# Substitutions in a minibinder against a bacterial OB-fold protein

The starting design was a 79-residue minibinder, modelled with its second helix lying against a mostly loop-built surface of an OB-fold domain-containing protein from a Verrucomicrobiota bacterium. All structures and binding outcomes here were computed rather than measured.

Target sequence: MRPARRTGHRPGPMNRNPAIRMSRRRTALAALAFAALLLPACRRAGSDVLGVAPAGTAVTVGTAMGTPTRQPVTVSGVMVEKCPVAGCWFVLKDDSGSIKVDTKSAGFVVVDVPVGTRITVGGRVDRDGTQPVIAADGIRY

Starting design: QLKFSEEELEKYKRRFNEMKSQGKPSDKELRQFFYFVLAMGPGEMPSPEDVAKLFRKIRKAKSAEEKFEIFMKFIKENQ

Predicted structure:
């Protein structure tokens, strides 16, 4: 009996997934919606809040340092240092200086906010001895 | 050594109960609260190692109540 002419097993991996077909349809519809969301925006938008959401126009750290005590301020900068274990204070820095921010009076901590994060602080100017500090009401990061 | 008074501990127990009355507190909210209470302590902050062990135990607990009891046990053991 002559052997039947049969091709061997289909060799090689086949990239065949039925679920991909449904995902591609939904991805296409979502892509049209997400195309509008791909406009250039700050890759780092402040969407998280602790305490009371800051309001008003941010001033510089240097301006806040010269602001009379008990006056409300809004300040933006980078967290360059924080209280180690619990995060009950941090240091906010911009080109004009650095200021300590106390979070305890507002009842929150920055334990989960990494050093290097850009933060907007709303609060009131206070003093620790001769040093100006911000008694935070809240932050956005 | 933590040095919380019984009045302070009752205050934080009341705050926890208020959180529960406002809806089920999330793990993020509980974490914020527990770290805040540690930060308010009048005594010495516990070591980072002890705090890490505490929060590993808290993460394993299933309910807000169990998490709070683990936290309060830690406070009392470190007074």
């Amino acid at each position: 009996m002559r052997p039947a002419r049969r091709t061997g097993h289909r060799p090689g991996p086949m990239n065949r997934n039925p679920a991909i077909r449904m995902s591609r349809r939904r991805t296409a519809l979502a892509a049209l919606a997400f195309a509008a969301l791909l406009l250039p925006a700050c890759r780092r938008a402040g969407s998280d809040v602790l305490g009371v959401a800051p309001a008003g126009t941010a001033v510089t750290v240097g301006t806040a340092m010269g602001t009379p005590t008990r006056q409300p301020v809004t300040v933006s900068g980078v967290m360059v240092e924080k209280c180690p274990v619990a995060g009950c204070w941090f240091v906010l820095k911009d080109d004009s200086g650095s200021i300590k921010v106390d979070t305890k009076s507002a009842g929150f901590v920055v334990v989960d906010v990494p050093v290097g994060t850009r933060i907007t602080v709303g609060g009131r100017v206070d003093r620790d001895g001769t040093q100006p500090v911000i008694a935070a009401d809240g932050i956005r990061y | 050594q933590l040095k919380f008074s019984e009045e302070e501990l009752e205050k934080y127990k009341r705050r926890f109960n208020e959180m529960k009355s406002q809806g089920k507190p999330s793990d993020k909210e509980l974490r914020q609260f527990f770290y805040f209470v540690l930060a308010m302590g009048p005594g010495e902050m516990p070591s980072p190692e002890d705090v890490a062990k505490l929060f590993r135990k808290i993460r394993k607990a299933k309910s807000a109540e169990e998490k709070f009891e683990i936290f309060m046990k830690f406070i009392k053991e470190n007074q």

Along the binder's helix 2, Arg31 formed a salt bridge with target Asp112, and Gln32 lay against target Val109 and hydrogen-bonded to its backbone. Tyr35 rested on target Ala86 and Val111, Phe36 on target Lys104, Gly107 and Val109, Ala39 on target Cys88, and Met40 on target Lys104. The binder's Met45, in the following loop, and Val51, in helix 3, both met target Val85. Each step made one or more substitutions in the best design so far.

1. F36W rendered the binder more potent in predicted binding. In helix 2, Trp36 kept the phenylalanine's contacts with target Gly107 and Val109, added Phe108, and exchanged packing against Lys104 for a hydrogen bond to its backbone. The indole offers a larger ring and an NH donor, which probably suited this loop's exposed backbone. F36W was carried forward.

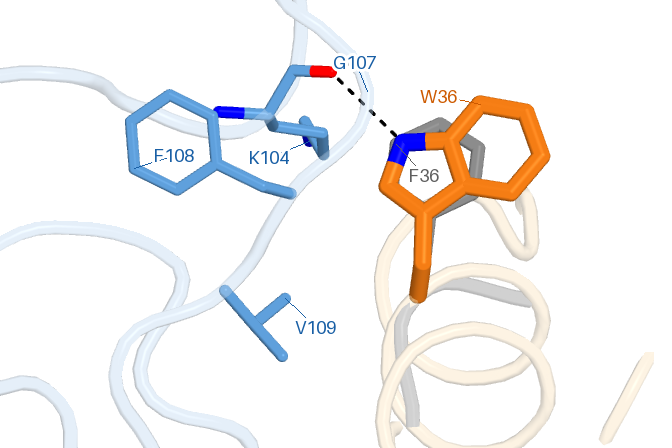
F36W beside target Lys104, Gly107, Phe108 and Val109, with the old side chain in gray, the new one in orange and target residues in blue. These views use one predicted model apiece and draw its polar contacts as dashes; the text counts only contacts that most of the models share.

2. With P48V, the predicted interaction was essentially undisturbed. Pro48, in helix 3, had rested on target Val85, whereas valine only grazed Pro84 and Val85. The pose shifted, and binder Gln32 stopped packing against target Val109. One small nonpolar side chain seemed to serve about as well as the other, and the substitution was not kept.

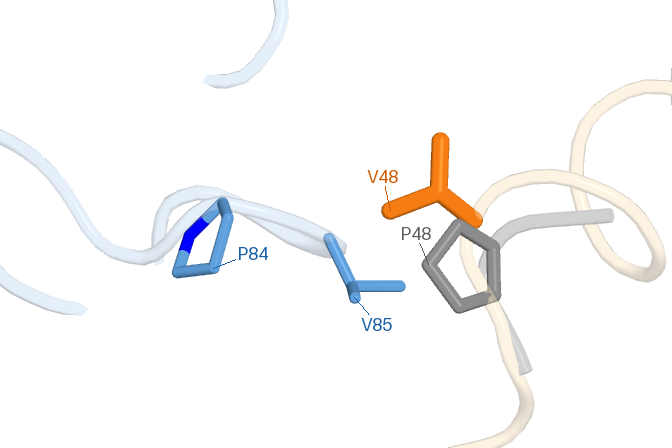
P48V beside target Pro84 and Val85.

3. The predicted binding verdict on E44P was that it worsened matters greatly. Neither glutamate nor proline at this loop position held a steady contact with the target, so the contacts do not explain the result. Proline restricts the backbone and may have distorted the loop carrying binder Met45. Glu44 stayed.

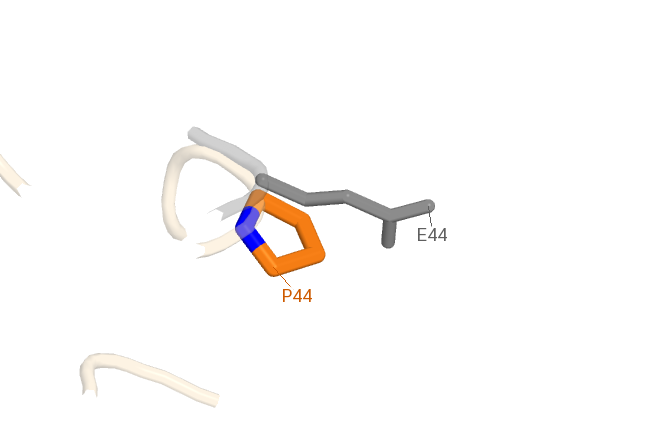
E44P, with no target residue near enough to be drawn.

4. Computed binding placed Y35E far below the best design so far. Tyr35 had covered target Ala86 and Val111 from helix 2, and the glutamate variant could not be placed on the target with confidence. Trading an aromatic ring for a charge against a nonpolar patch was the likely cost. Tyr35 was retained.

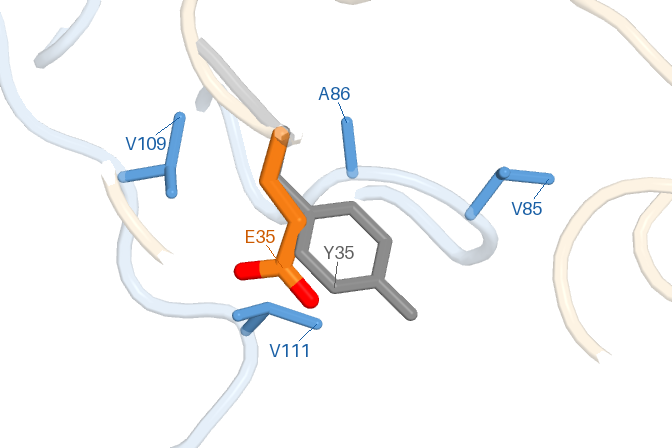
Y35E laid onto the earlier design's pose, with target Val85, Ala86, Val109 and Val111.

5. The W36D variant was predicted to be strongly detrimental to binding. Aspartate touched target Phe108 and hydrogen-bonded to the Val109 backbone, but lacked the tryptophan's bond to Lys104 and its packing against Gly107 and Val109. In the shifted pose, binder Met40 gained target Gly107, while Gln32 lost its packing with target Val109 and Tyr35 with target Ala86. A short, charged side chain apparently could not replace the ring, and Trp36 stayed.

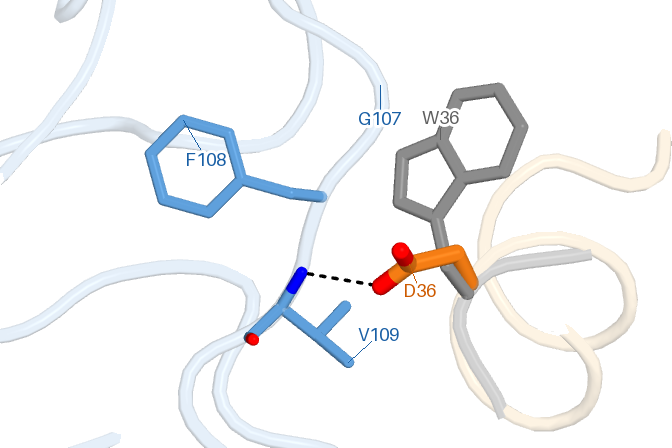
W36D with target Gly107, Phe108 and Val109, the old binder laid onto the new pose.

6. Q32L rendered the binder far less potent in predicted binding. Gln32, in helix 2, had hydrogen-bonded to the backbone of target Val109 and packed against that residue. Leucine only brushed target Val109, Val111 and Asp112, and the binder moved. Its side chain cannot form a hydrogen bond, which probably explains the loss. Gln32 was retained.

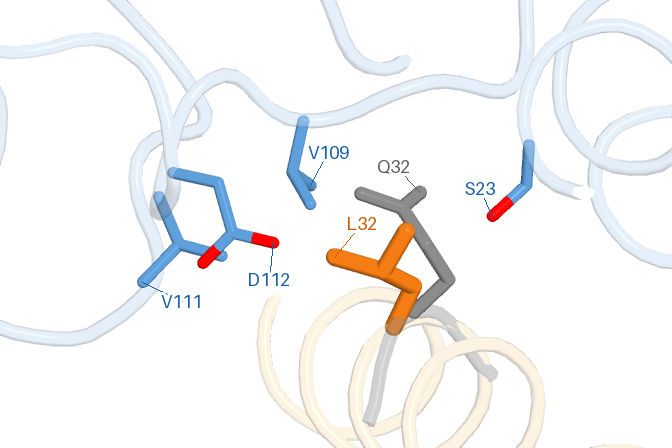
Q32L with target Ser23, Val109, Val111 and Asp112, the old binder laid onto the new pose.

7. Due to M45V, the modelled interaction was undermined. Both side chains reached target Val85 from the binder's loop, but with valine, binder Gln32 no longer packed against target Val109. The longer, more flexible methionine may have met Val85 without disturbing helix 2. Met45 stayed.

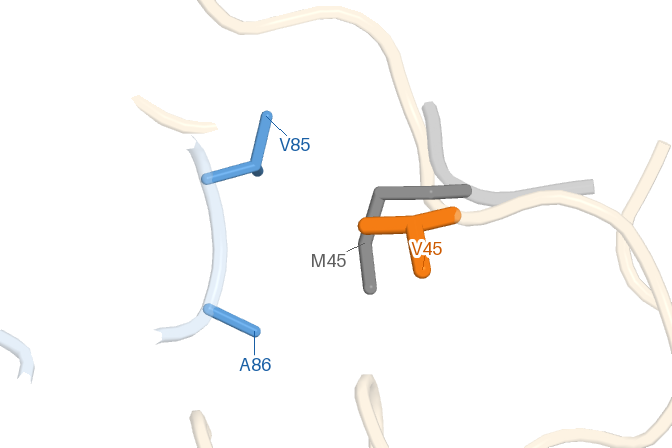
M45V beside target Val85 and Ala86.

8. For K28F, the verdict was improved predicted binding. Lys28, in helix 2, had only skimmed target Tyr141, whereas phenylalanine settled against target Leu50. Elsewhere, binder Ala39 gained target Lys104, and Trp36 lost target Phe108. Extending the interface to a nonpolar leucine plausibly supplied the gain, and K28F was carried forward with F36W.

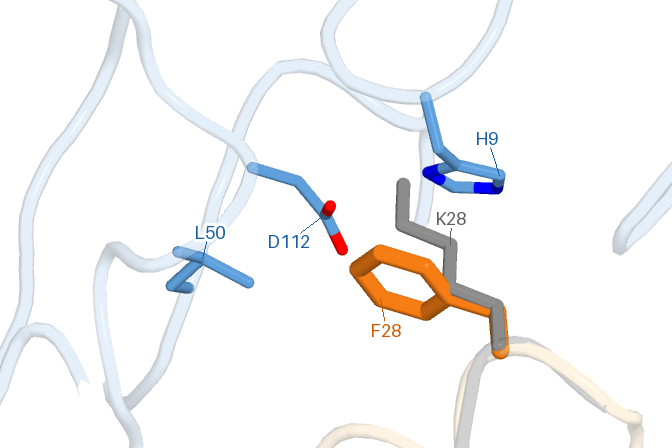
K28F with target His9, Leu50 and Asp112, the old binder laid onto the new pose.

9. F28R and W36F together ranked far below the best design so far in predicted binding. Arg28 gave up target Leu50 and found no lasting partner. Phe36 lay against target Lys104, Gly107 and Val109, but without the tryptophan's backbone hydrogen bond. Features of both earlier gains went at once, so the loss could not be apportioned. Neither substitution was kept.

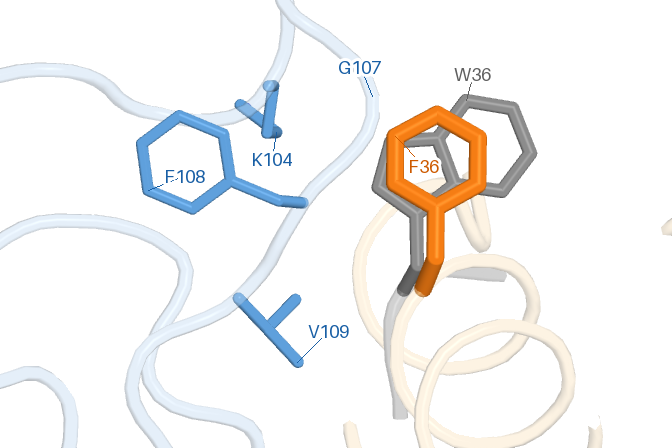
W36F beside target Lys104, Gly107, Phe108 and Val109.

10. The variant with F28Y and M45S was judged strongly detrimental to predicted binding. Where Phe28 had packed against target Leu50, tyrosine made only glancing contact with Leu50, Asp112 and Tyr141. Ser45 still met target Val85, as methionine had, but binder Val51 lost its packing there. Both substitutions put a hydroxyl near a nonpolar partner, and either or both may have been responsible. Both were dropped.

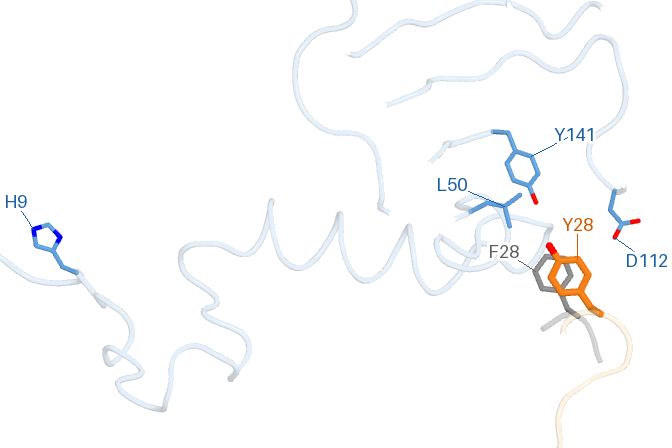
F28Y beside target His9, Leu50, Asp112 and Tyr141.

11. L38I and P48V together rendered the binder more potent in predicted binding. In helix 2, Leu38 had made no steady contact, and isoleucine just reached target Val85 and Ala86. Val48 packed against target Pro84 and Val85, where proline had by now only grazed Val85. Binder Met45 gained target Cys83, while Val51 lost its packing with target Val85 and Arg31 kept only its salt bridge to target Asp112. P48V alone had been neutral in step 2, so the apparently closer fit to this target loop may have depended on Ile38 or on the Phe28 added since. Both substitutions were carried forward.

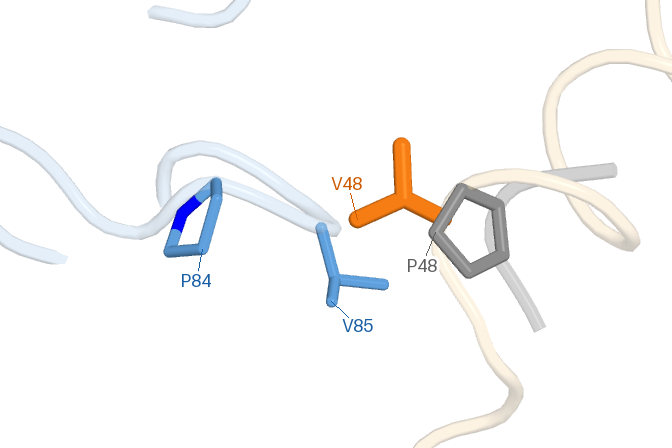
P48V beside target Pro84 and Val85.

12. Due to Y35I, the predicted interaction was severely undermined. Isoleucine touched the same target residues as tyrosine, Ala86, Val109 and Val111, and binder Trp36 even gained target Val109. The contacts therefore do not explain the drop, though a branched side chain may have fitted the patch less well than a flat ring. Tyr35 stayed.

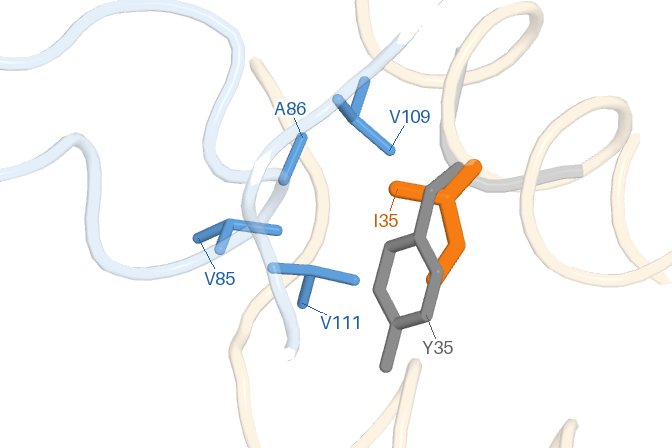
Y35I beside target Val85, Ala86, Val109 and Val111.

13. For F28I with R31H, the verdict was greatly worsened predicted binding. Phe28 had rested on target Leu50 and Arg31 had paired with target Asp112, but the variant yielded no reliable pose. Histidine, shorter and mostly uncharged, is a poor substitute in a salt bridge, and isoleucine has less reach than phenylalanine. Either could have mattered, and neither was kept.

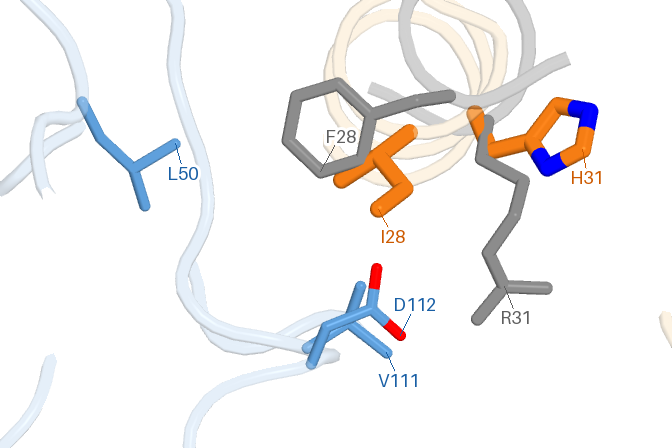
F28I and R31H with target Leu50, Val111 and Asp112.

14. Computed binding placed Y35W far below the best design so far. Tryptophan kept the tyrosine's contacts with target Ala86, Val109 and Val111 and added Val85. However, binder Ala39 lost target Lys104, Met45 lost target Cys83, and Val48 lost target Pro84. The bulkier ring may have propped the surrounding interface apart. Tyr35 was retained.

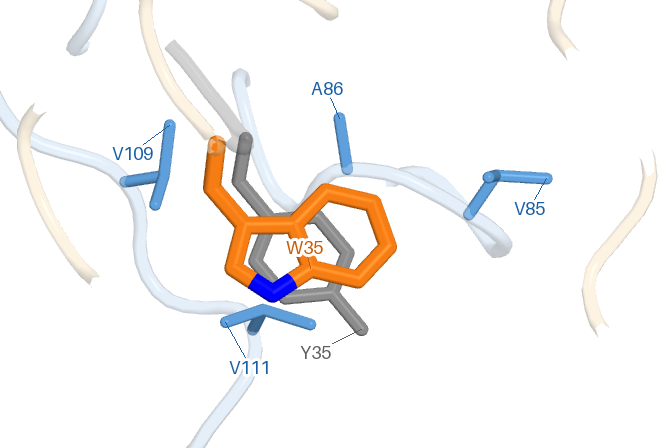
Y35W beside target Val85, Ala86, Val109 and Val111.

15. The V51M variant was predicted to be inconsequential for binding. Valine and methionine alike made only light contact with target Val85 from helix 3. The position now seemed to lie at the rim of the interface, where extra length added little. Val51 stayed.

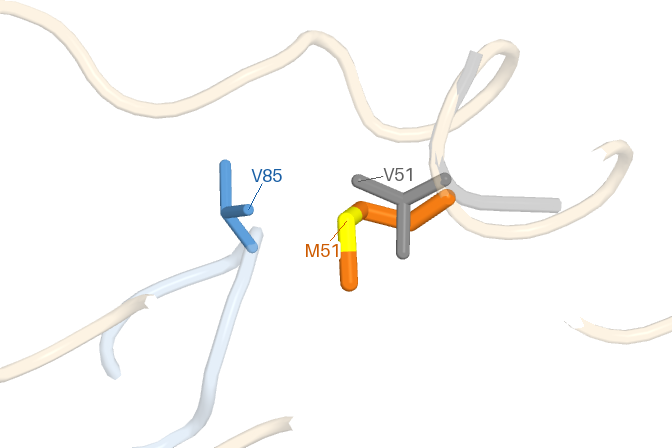
V51M with target Val85, the old binder laid onto the new pose.

16. Y35M rendered the binder less potent in predicted binding. Methionine held target Ala86 and Val111 but lost Val109. The pose shifted, with binder Arg31 now packing against target Asp112 and Trp36 against target Val109. A flexible nonpolar chain perhaps adapted better than the other replacements at this position, while still covering less than tyrosine. It was not kept.

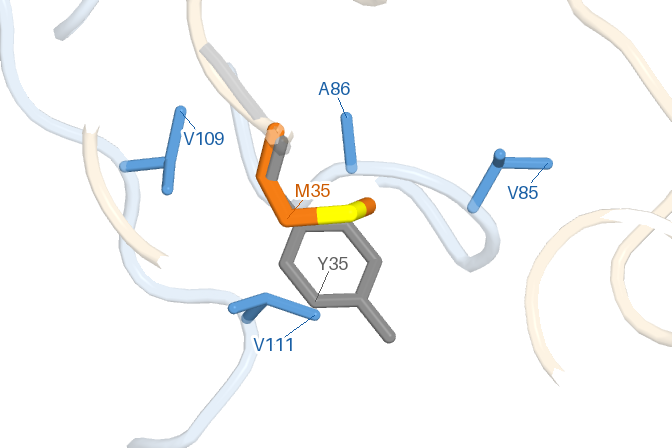
Y35M with target Val85, Ala86, Val109 and Val111, the old binder laid onto the new pose.

The best design overall came from step 11 and carried K28F, F36W, L38I and P48V. Its predicted binding was far better than that of the starting design, and its interface was modelled with confidence.

Final design: QLKFSEEELEKYKRRFNEMKSQGKPSDFELRQFFYWVIAMGPGEMPSVEDVAKLFRKIRKAKSAEEKFEIFMKFIKENQ

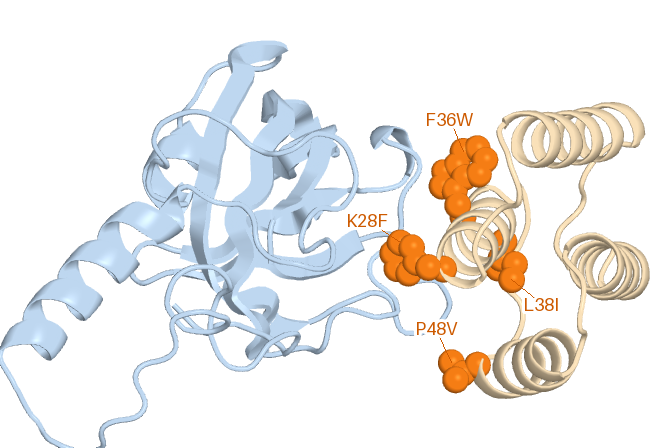
The final complex, with the target in pale blue, the binder in pale orange and the side chains changed from the start as orange spheres.

Against this target, the predictions favored a helix presenting well-fitted aromatic rings alongside a few specific polar contacts. The preferred rings were Phe28 on target Leu50, Tyr35 across target Ala86, Val109 and Val111, and Trp36 over target Gly107, hydrogen-bonded to the Lys104 backbone. Binder position 32 favored a side chain able to bond to the target's Val109 backbone. Arg31 supplied a positive charge for target Asp112, although it was never changed alone.

Nonpolar side chains completed the modelled interface. Binder Ala39 and Met40, neither of them varied, lay against target Lys104, with Ala39 also meeting Cys88. The target loop from Cys83 to Val85 was held by the binder's long Met45 and by Val48, which was favored in a design that also had Ile38 and Phe28. Position 51 accepted valine or methionine.

The predictions disfavored acidic residues at binder positions 35 and 36, leucine at 32, proline at 44 and valine at 45, as well as every paired change that removed Phe28. At position 35, charged, branched, flexible and larger replacements all fell short of tyrosine, even when they touched the same target residues or more.